A tryptophan on a target helix marks one side of this binding site, with arginine-bearing strands beside it and a cluster of phenylalanines nearby. The target was pyridoxamine 5'-phosphate oxidase from Burkholderiales, possibly a single domain of it, an enzyme of vitamin B6 metabolism.

Target sequence: MSRPLHPDLLDYLRIGLSIHLGGRTAQGLPLLNRALAIRVEPDHRLSVLLSSPAADALLDAIREVPQVAVVLCQPTTHRTVQIKGRDAAVSPAQPEDWLHRREHKLRFVTEIRPFGFDEVFASAWLDVDSPDRLHAVTFTPYGAWNQSPGPGAGRPIEVHA

Starting binder, a 91-residue minibinder: MDERSRFYLLIFQEFGNAYRLFSNDDDLDDDEMERLVRKYASWIRKLKDNGPLKKPPSGFRSVTLDEIEKYMNRNEKFYKIVKRVLEALLR

Folding the sequences together gives this model.
Amino acid sequence: MSRPLHPDLLDYLRIGLSIHLGGRTAQGLPLLNRALAIRVEPDHRLSVLLSSPAADALLDAIREVPQVAVVLCQPTTHRTVQIKGRDAAVSPAQPEDWLHRREHKLRFVTEIRPFGFDEVFASAWLDVDSPDRLHAVTFTPYGAWNQSPGPGAGRPIEVHA
Amino acid sequence: MDERSRFYLLIFQEFGNAYRLFSNDDDLDDDEMERLVRKYASWIRKLKDNGPLKKPPSGFRSVTLDEIEKYMNRNEKFYKIVKRVLEALLR
């Protein structure tokens, strides 16, 4: 269905990134939420985990207007990538997503430890209290842009191999 | 970089990343920008009041202006709003 992702993007997605997902309502109201993990589906779509009830307004907006953007940032380097997606669909998280969320949190701890923060901080930052509050937003990526601070901000990045 | 500078740098990363969601032909207008910053700041205040940020490190002054501007993609209005909000959070 979707084309394979560029290998450099795949490598980047394994990092314990700070993740934000955003969209707009049919009326154009911008909504956003911090996300708990991102993964690549077997069909090369991207899947981002969000938690209810904090994300409910964004999830409702995505069900109505299935266009999304994700911003990914490596804390230690400030390397930042925006990815835009279409055909976004909201579903309950799968059982393995609870563990995937935990694995992402541990990778995030690795990224913020040089700043003096630990898993207690990361748990507050990436708070979710049960698996039944976890939702997946799965979308087809169609574009990516460098957003790292500096003169290269806004330059396109190869999404696909 | 001391703990205060690292804390502010992480927080500025988060505001900038939230802002960047709406870049590349989906830019925020002024009212949307202010609402985004205020919404995100209320989340930070909750962490300050009820979590590991309850006694945040002092010293917004530890982060250089050049570093802040790099995160904000030199959007002066956004930078001023974020700085005002963070100063209020840390008082």

In the modelled complex, helix 1 of the binder crossed the site. Its Phe7 and Leu10 met target Phe117, its Leu21 sat among target His20, Leu32 and Val71, and the loop after it ran along target Gln82 and Lys84. Helix 2 lay against target Pro30, Leu32 and Trp125.

Structures and outcomes alike were computed, not measured: each effect came from comparing how a structure prediction model scored the interface of a mutant and of the incumbent. A mutant predicted to bind better became the incumbent with all its swaps; otherwise the incumbent stood.

## Mutant 1: Phe7, Asn24, Leu53

This mutant carried tryptophan in place of Phe7, tryptophan in place of Asn24 and phenylalanine in place of Leu53. It was predicted to bind worse than the incumbent. In the loop after helix 1, Asn24 had hydrogen-bonded to target Gln82 through its side chain and to Lys84 through its backbone. Trp24 instead lay against Gln82, Gln147, Ala153 and Gly154. Trp7 nearly lost target Phe117, while Phe53 still met Phe121. The added ring surface probably did not repay the lost hydrogen bonds.

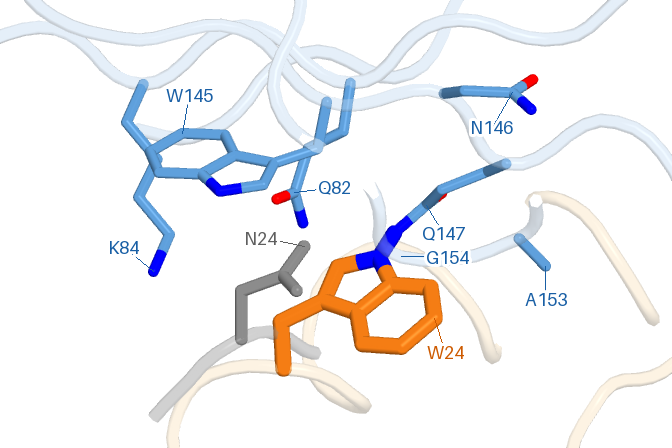
Tryptophan (orange) in place of Asn24 (gray), near target Gln82, Lys84, Trp145 and Gln147 (blue). Only one of the repeated predictions is pictured each time, with dashes for its possible hydrogen bonds; a bond that most other predictions lack is treated as absent in the text.

## Mutant 2: Phe7, Gln13, Leu53

Three swaps were made: leucine in place of Phe7, isoleucine in place of Gln13 and methionine in place of Leu53. The mutant was predicted to bind worse. On helix 1, the Gln13 side chain had hydrogen-bonded to the backbone of target Pro75 and rested on His78; Ile13 only grazed Ser18 and Cys73. Leu7 lost its hold on Phe117, whereas Met53 kept Phe121. Isoleucine's side chain cannot hydrogen-bond, which may explain part of the loss.

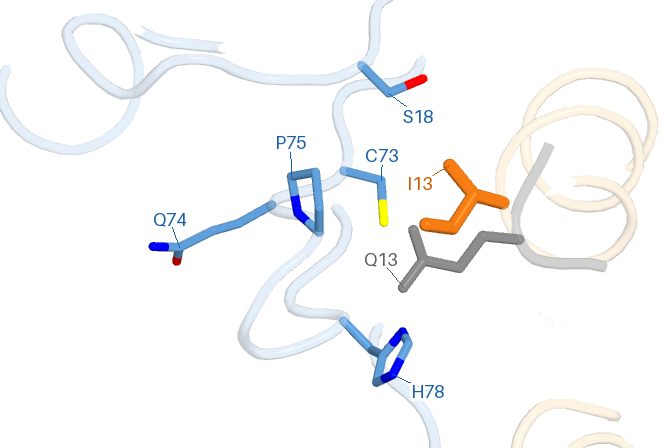
Isoleucine in place of Gln13, near target Ser18, Cys73, Pro75 and His78.

## Mutant 3: Asn17, Arg20, Asn24, Pro52

Here aspartate stood in place of Asn17, phenylalanine in place of Arg20, isoleucine in place of Asn24 and lysine in place of Pro52. The mutant was predicted to bind far worse, and the model gave no trustworthy pose. In the incumbent, Asn17 touched target Val71 and Cys73, the Arg20 side chain hydrogen-bonded to the backbone of Gln147, Asn24 bonded to Gln82, and Pro52 met Phe121 and Ala124. Replacing two hydrogen-bonding side chains with hydrocarbon ones probably hurt, though no swap was tested alone.

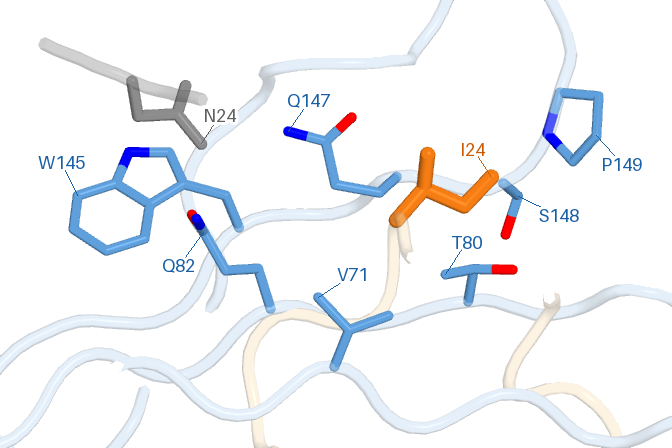
Isoleucine in place of Asn24, laid onto the earlier design's pose, near target Gln82, Trp145 and Gln147.

## Mutant 4: Arg20, Phe22, Ser23, Asn24

The swaps were lysine in place of Arg20, leucine in place of Phe22, and glycine in place of both Ser23 and Asn24. This mutant, too, was predicted to bind far worse, without a reliable pose. Phe22, at the end of helix 1, had covered target Arg24 and Pro30; Ser23 and Asn24 had hydrogen-bonded to Gln82 and Lys84. Glycine has no side chain to restore such bonds and adds flexibility, a likely but unisolated cause.

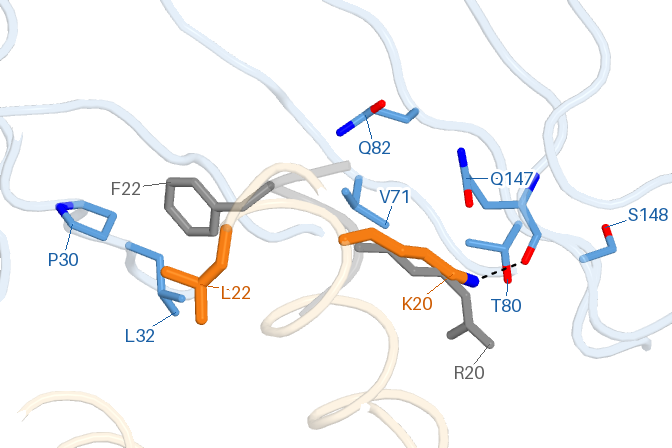
Lysine in place of Arg20 and leucine in place of Phe22, near target Pro30, Leu32, Gln82 and Gln147.

## Mutant 5: Arg6, Glu14, Ser23, Glu32

Histidine replaced Arg6, arginine replaced Glu14, glutamate replaced Ser23 and lysine replaced Glu32. The result was predicted to bind far worse, and its pose could not be trusted. Glu14 on helix 1 had formed a salt bridge with target Arg34 and hydrogen bonds with Ser18 and His20. Glu32 on helix 2 had paired with Arg24. Reversing both charges would set positive against positive, which plausibly weakened the fit.

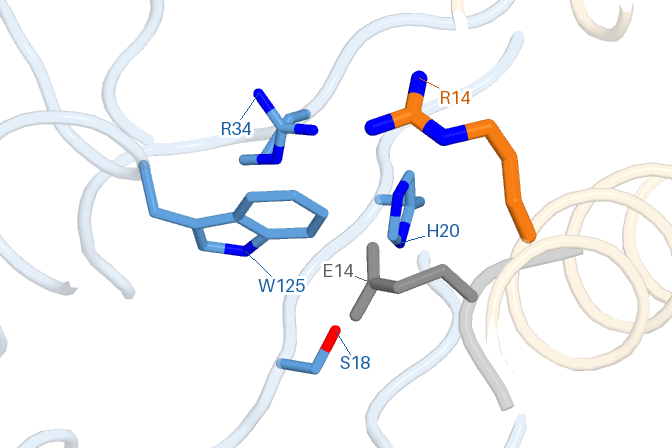
Arginine in place of Glu14, near target Ser18, His20, Arg34 and Trp125.

## Mutant 6: Phe22, Glu32, Tyr40

With leucine in place of Phe22, aspartate in place of Glu32 and phenylalanine in place of Tyr40, the mutant was predicted to bind far worse; no dependable pose emerged. Tyr40, on helix 2, had hydrogen-bonded to target His20 and rested on Leu32. Phenylalanine keeps the ring but lacks the hydroxyl, so that bond was probably lost. The share owed to the other two swaps is unknown.

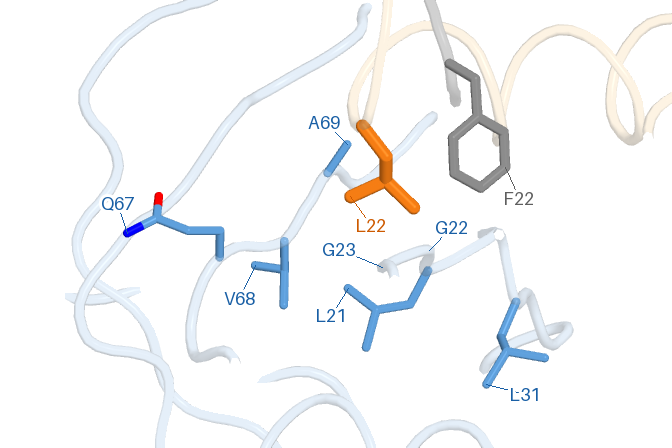
Leucine in place of Phe22, laid onto the earlier design's pose, near target Leu21, Gly22, Leu31 and Ala69.

## Mutant 7: Leu10, Leu21, Asn73

Lysine was placed at both Leu10 and Leu21, and serine in place of Asn73. The mutant was predicted to bind far worse, again with no usable pose. Binder Leu10 had met target Phe117 and Phe121, and binder Leu21 had been surrounded by target residues including Leu32, Ala69, Val70 and Val71. Asn73 had made only slight contact with Pro149. Charged lysines suit such nonpolar surroundings poorly, the likeliest reason for the loss.

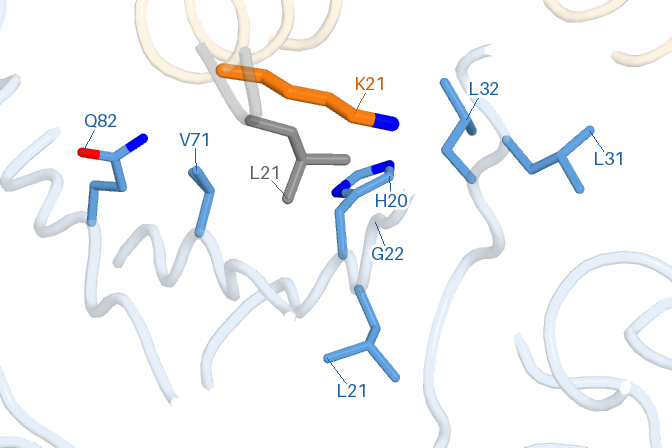
Lysine in place of binder Leu21, laid onto the earlier design's pose, near target His20, Leu32, Val71 and Gln82.

## Mutant 8: Arg6, Phe22, Asp26, Leu53

This mutant had serine in place of Arg6, leucine in place of Phe22, glycine in place of Asp26 and methionine in place of Leu53. It was predicted to bind worse, and the pose shifted. Leu22 still met target Pro30 and gained Leu31 and Leu32, while Ser6 still touched Phe115. Gly26, however, lost the salt bridge that Asp26 had made with Arg24, and Met53 lost Phe121. The missing charge pair may have mattered most.

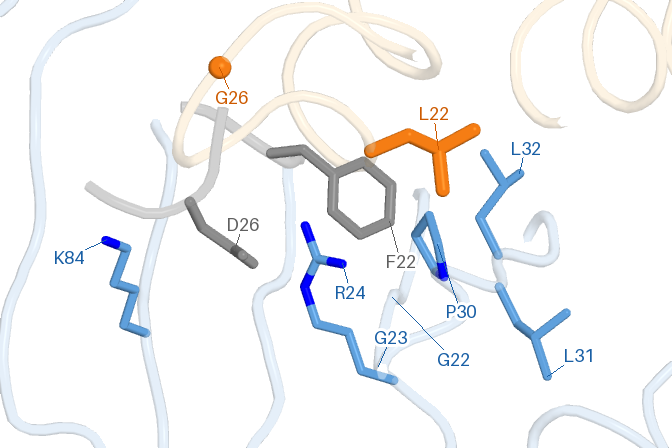
Leucine in place of Phe22 and glycine in place of Asp26, near target Arg24, Pro30, Leu31 and Leu32.

## Mutant 9: Phe7, Glu14, Leu21

Proline took the place of Phe7, aspartate that of Glu14 and lysine that of Leu21. The mutant was predicted to bind far worse, with no credible pose. All three positions lie on helix 1, where they had met target Phe117, the Ser18, His20 and Arg34 group, and the nonpolar patch around Val71. Proline tends to disrupt helices, which may have added to the harm of a charged residue at position 21.

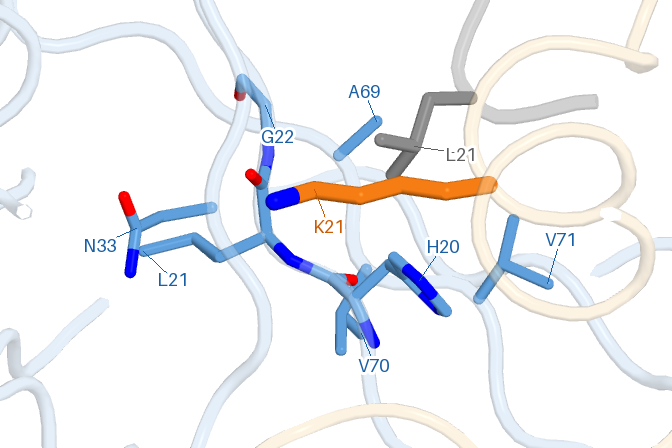
Lysine in place of binder Leu21, laid onto the earlier design's pose, near target His20, Ala69, Val70 and Val71.

## Mutant 10: Glu14, Phe22, Asn24

The swaps were leucine in place of Glu14, leucine in place of Phe22 and phenylalanine in place of Asn24. The mutant was predicted to bind far worse, and its placement was unreliable. Glu14 had paired with target Arg34, and Asn24 had hydrogen-bonded to Gln82. Neither nonpolar replacement could take over those polar roles, a plausible cause of the drop.

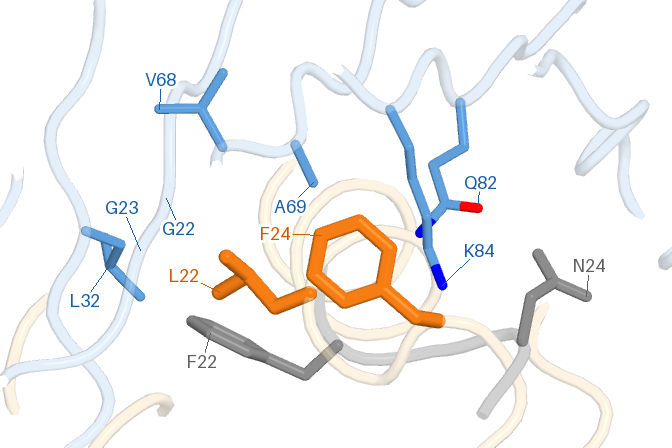
Phenylalanine in place of Asn24 and leucine in place of Phe22, laid onto the earlier design's pose, near target Leu32, Gln82 and Lys84.

## Mutant 11: Arg6, Ile11, Leu36

Asparagine stood in place of Arg6, leucine in place of Ile11 and isoleucine in place of Leu36. The mutant was predicted to bind better, so all three swaps were carried forward. The Asn6 side chain hydrogen-bonded to the backbone of target Phe115 while still touching that residue. Leu11 kept Trp125 and Ile36 kept Leu32. Nearby, Phe7 gained Phe121 and Leu10 gained Trp125, though Ser23 lost several hydrogen bonds. The new bond at Asn6 may have helped, but the three swaps were not separated.

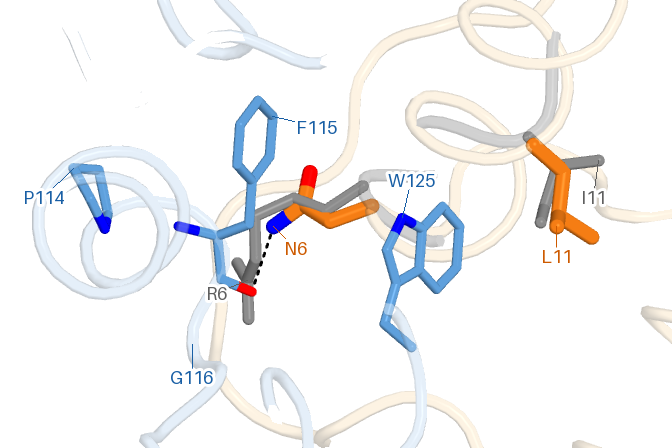
Asparagine in place of Arg6 and leucine in place of Ile11, near target Phe115, Gly116 and Trp125.

## Mutant 12: Asn6, Leu21, Ser23

On the new incumbent, serine replaced Asn6, methionine replaced Leu21 and aspartate replaced Ser23. The mutant was predicted to bind far worse. Met21 kept target His20, Leu21, Gly22 and Leu32 but lost Ala69, Val70 and Val71. Ser6 lost the hydrogen bond to Phe115, and Asp23 lost its backbone bond to Gln82. Asp26 gained a salt bridge with Arg24. Methionine's different shape perhaps filled the nonpolar patch less fully.

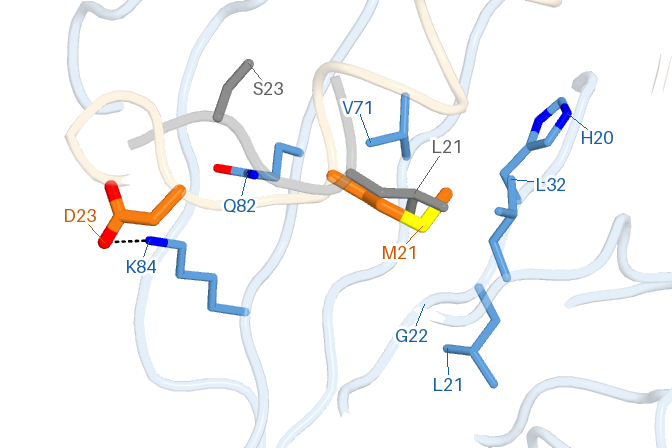
Methionine in place of binder Leu21 and aspartate in place of Ser23, near target Leu32, Val71, Gln82 and Lys84.

## Mutant 13: Glu14, Phe22, Leu47

Histidine replaced both Glu14 and Phe22, and glutamine replaced Leu47. This mutant was predicted to bind far worse, with no pose to rely on. Leu47, on helix 2, had rested on target Ala124 and Trp125, and Phe22 on Arg24 and Pro30. More polar side chains probably suited these contacts less well.

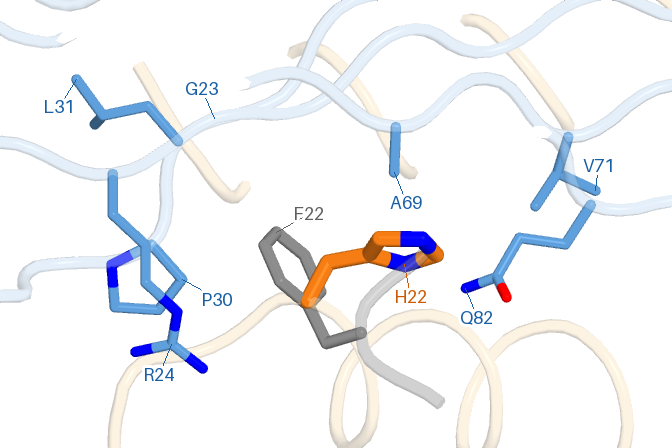
Histidine in place of Phe22, laid onto the earlier design's pose, near target Arg24, Pro30 and Leu31.

## Mutant 14: Gln13, Glu14, Glu32

Asparagine took the place of Gln13, and glutamine that of Glu14 and Glu32. The mutant was predicted to bind worse. Gln13 had hydrogen-bonded to target His78; Asn13 made only faint contact there. Gln14 kept Ser18 and Trp125 but lost the bond to His20, and Gln32 still met Pro30. Asparagine's shorter side chain may have fallen short of His78.

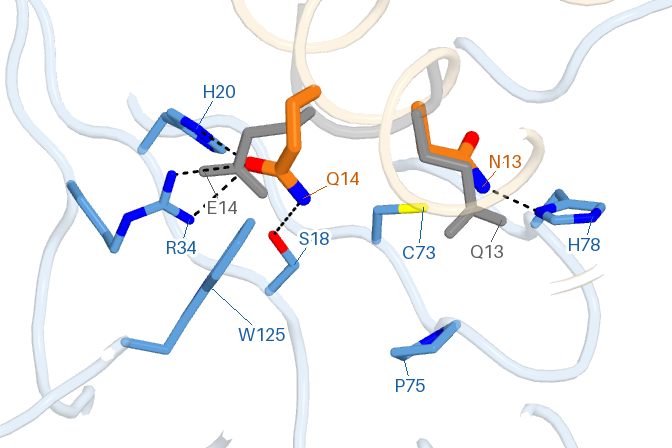
Glutamine in place of Glu14 and asparagine in place of Gln13, near target Ser18, His20, His78 and Trp125.

## Mutant 15: Glu3, Lys39, Trp43, Glu76

Leucine replaced Glu3, isoleucine replaced Lys39, phenylalanine replaced Trp43 and aspartate replaced Glu76. The mutant was predicted to bind better, and all four swaps joined the incumbent. On helix 2, Ile39 met target Leu31 as well as Leu32, where Lys39 had met only Leu32. Phe43 gave up Trp125 but kept Arg34 and gained Asn33. Positions 3 and 76 had no steady target contact before or after. Nonpolar isoleucine probably suited the two leucines, though its share was not isolated.

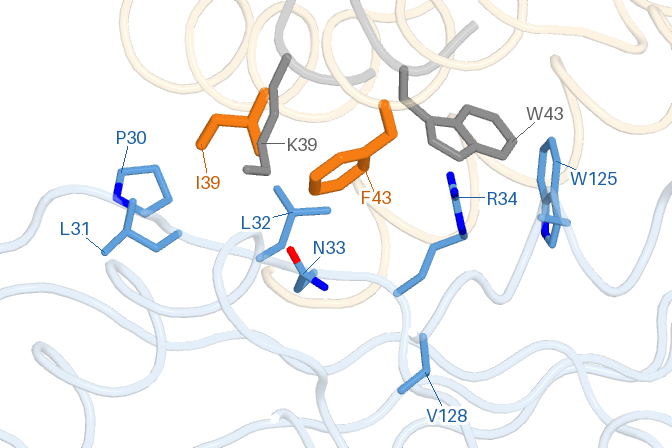
Phenylalanine in place of Trp43 and isoleucine in place of Lys39, near target Leu31, Leu32, Asn33 and Arg34.

## Mutant 16: Leu9, Asn17, Arg20, Phe43

The swaps were glutamate in place of Leu9, glutamine in place of Asn17, lysine in place of Arg20 and alanine in place of Phe43. The mutant was predicted to bind far worse. Ala43 lost target Asn33 and Arg34, probably because it is so small. Yet Lys20 kept every contact of Arg20, and Gln17 even added hydrogen bonds to Ser18 and His20. The contacts therefore explain the size of the drop only in part.

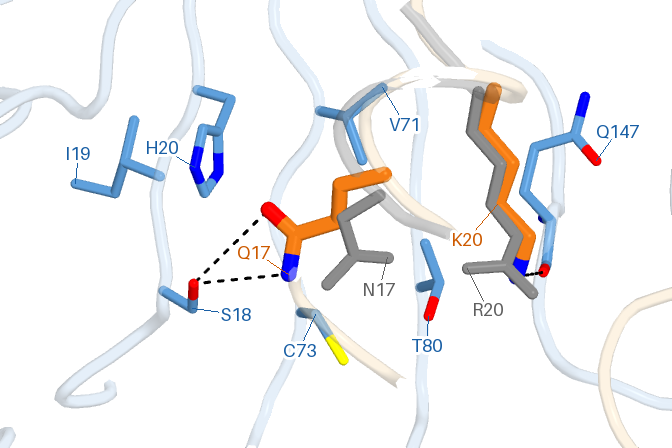
Lysine in place of Arg20 and glutamine in place of Asn17, near target Ser18, His20, Val71 and Gln147.

## Final design

The overall best was mutant 15, which also carried the swaps of mutant 11. It was predicted to bind far better than the starting design, with a confident modelled interface.

Final binder: MDLRSNFYLLLFQEFGNAYRLFSNDDDLDDDEMERIVRIYASFIRKLKDNGPLKKPPSGFRSVTLDEIEKYMNRNDKFYKIVKRVLEALLR

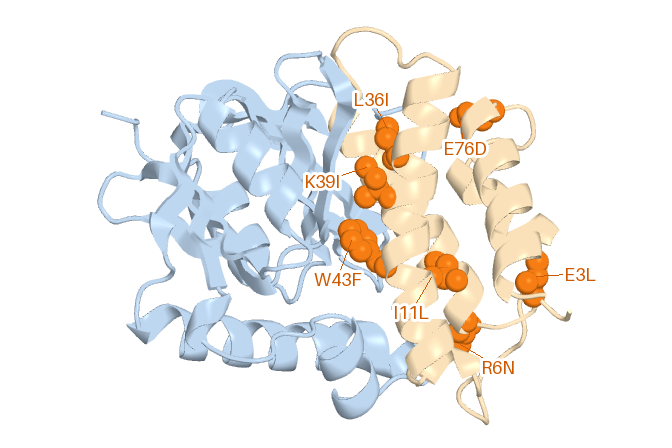
The whole final complex, with the target pale blue, the binder pale orange and the side chains that differ from the start as orange spheres.

## What this target wants from a binder

The predictions favored a nonpolar helix 1 with polar residues at set points. Leucine suited position 21, among target Leu32, Ala69, Val70 and Val71; lysine and methionine there appeared only in mutants that fared far worse. Phenylalanine at 7 and leucine at 10 served target Phe117. Glutamate at 14 faced Ser18 and Trp125, and none of five replacements appeared in a better mutant. Glutamine at 13 reached His78.

In the turn, serine at 23 and asparagine at 24 supplied hydrogen bonds to Gln82, Lys84 and Gln147; bulky, nonpolar or glycine replacements all came in losing mutants. Phenylalanine at 22 covered Arg24 and Pro30. Arginine at 20 remained the favored choice, though lysine could hold the same contacts.

On helix 2, the predictions favored glutamate at 32 for Arg24, isoleucine at 36 and 39 for the target's leucines, tyrosine at 40 for His20, an aromatic at 43 and leucine at 47 for Trp125. They advised against lysine in nonpolar patches, positive charge facing Arg24 or Arg34, and proline within helix 1. Because swaps were always tested together, each of these lessons is a leaning, not a proven single effect.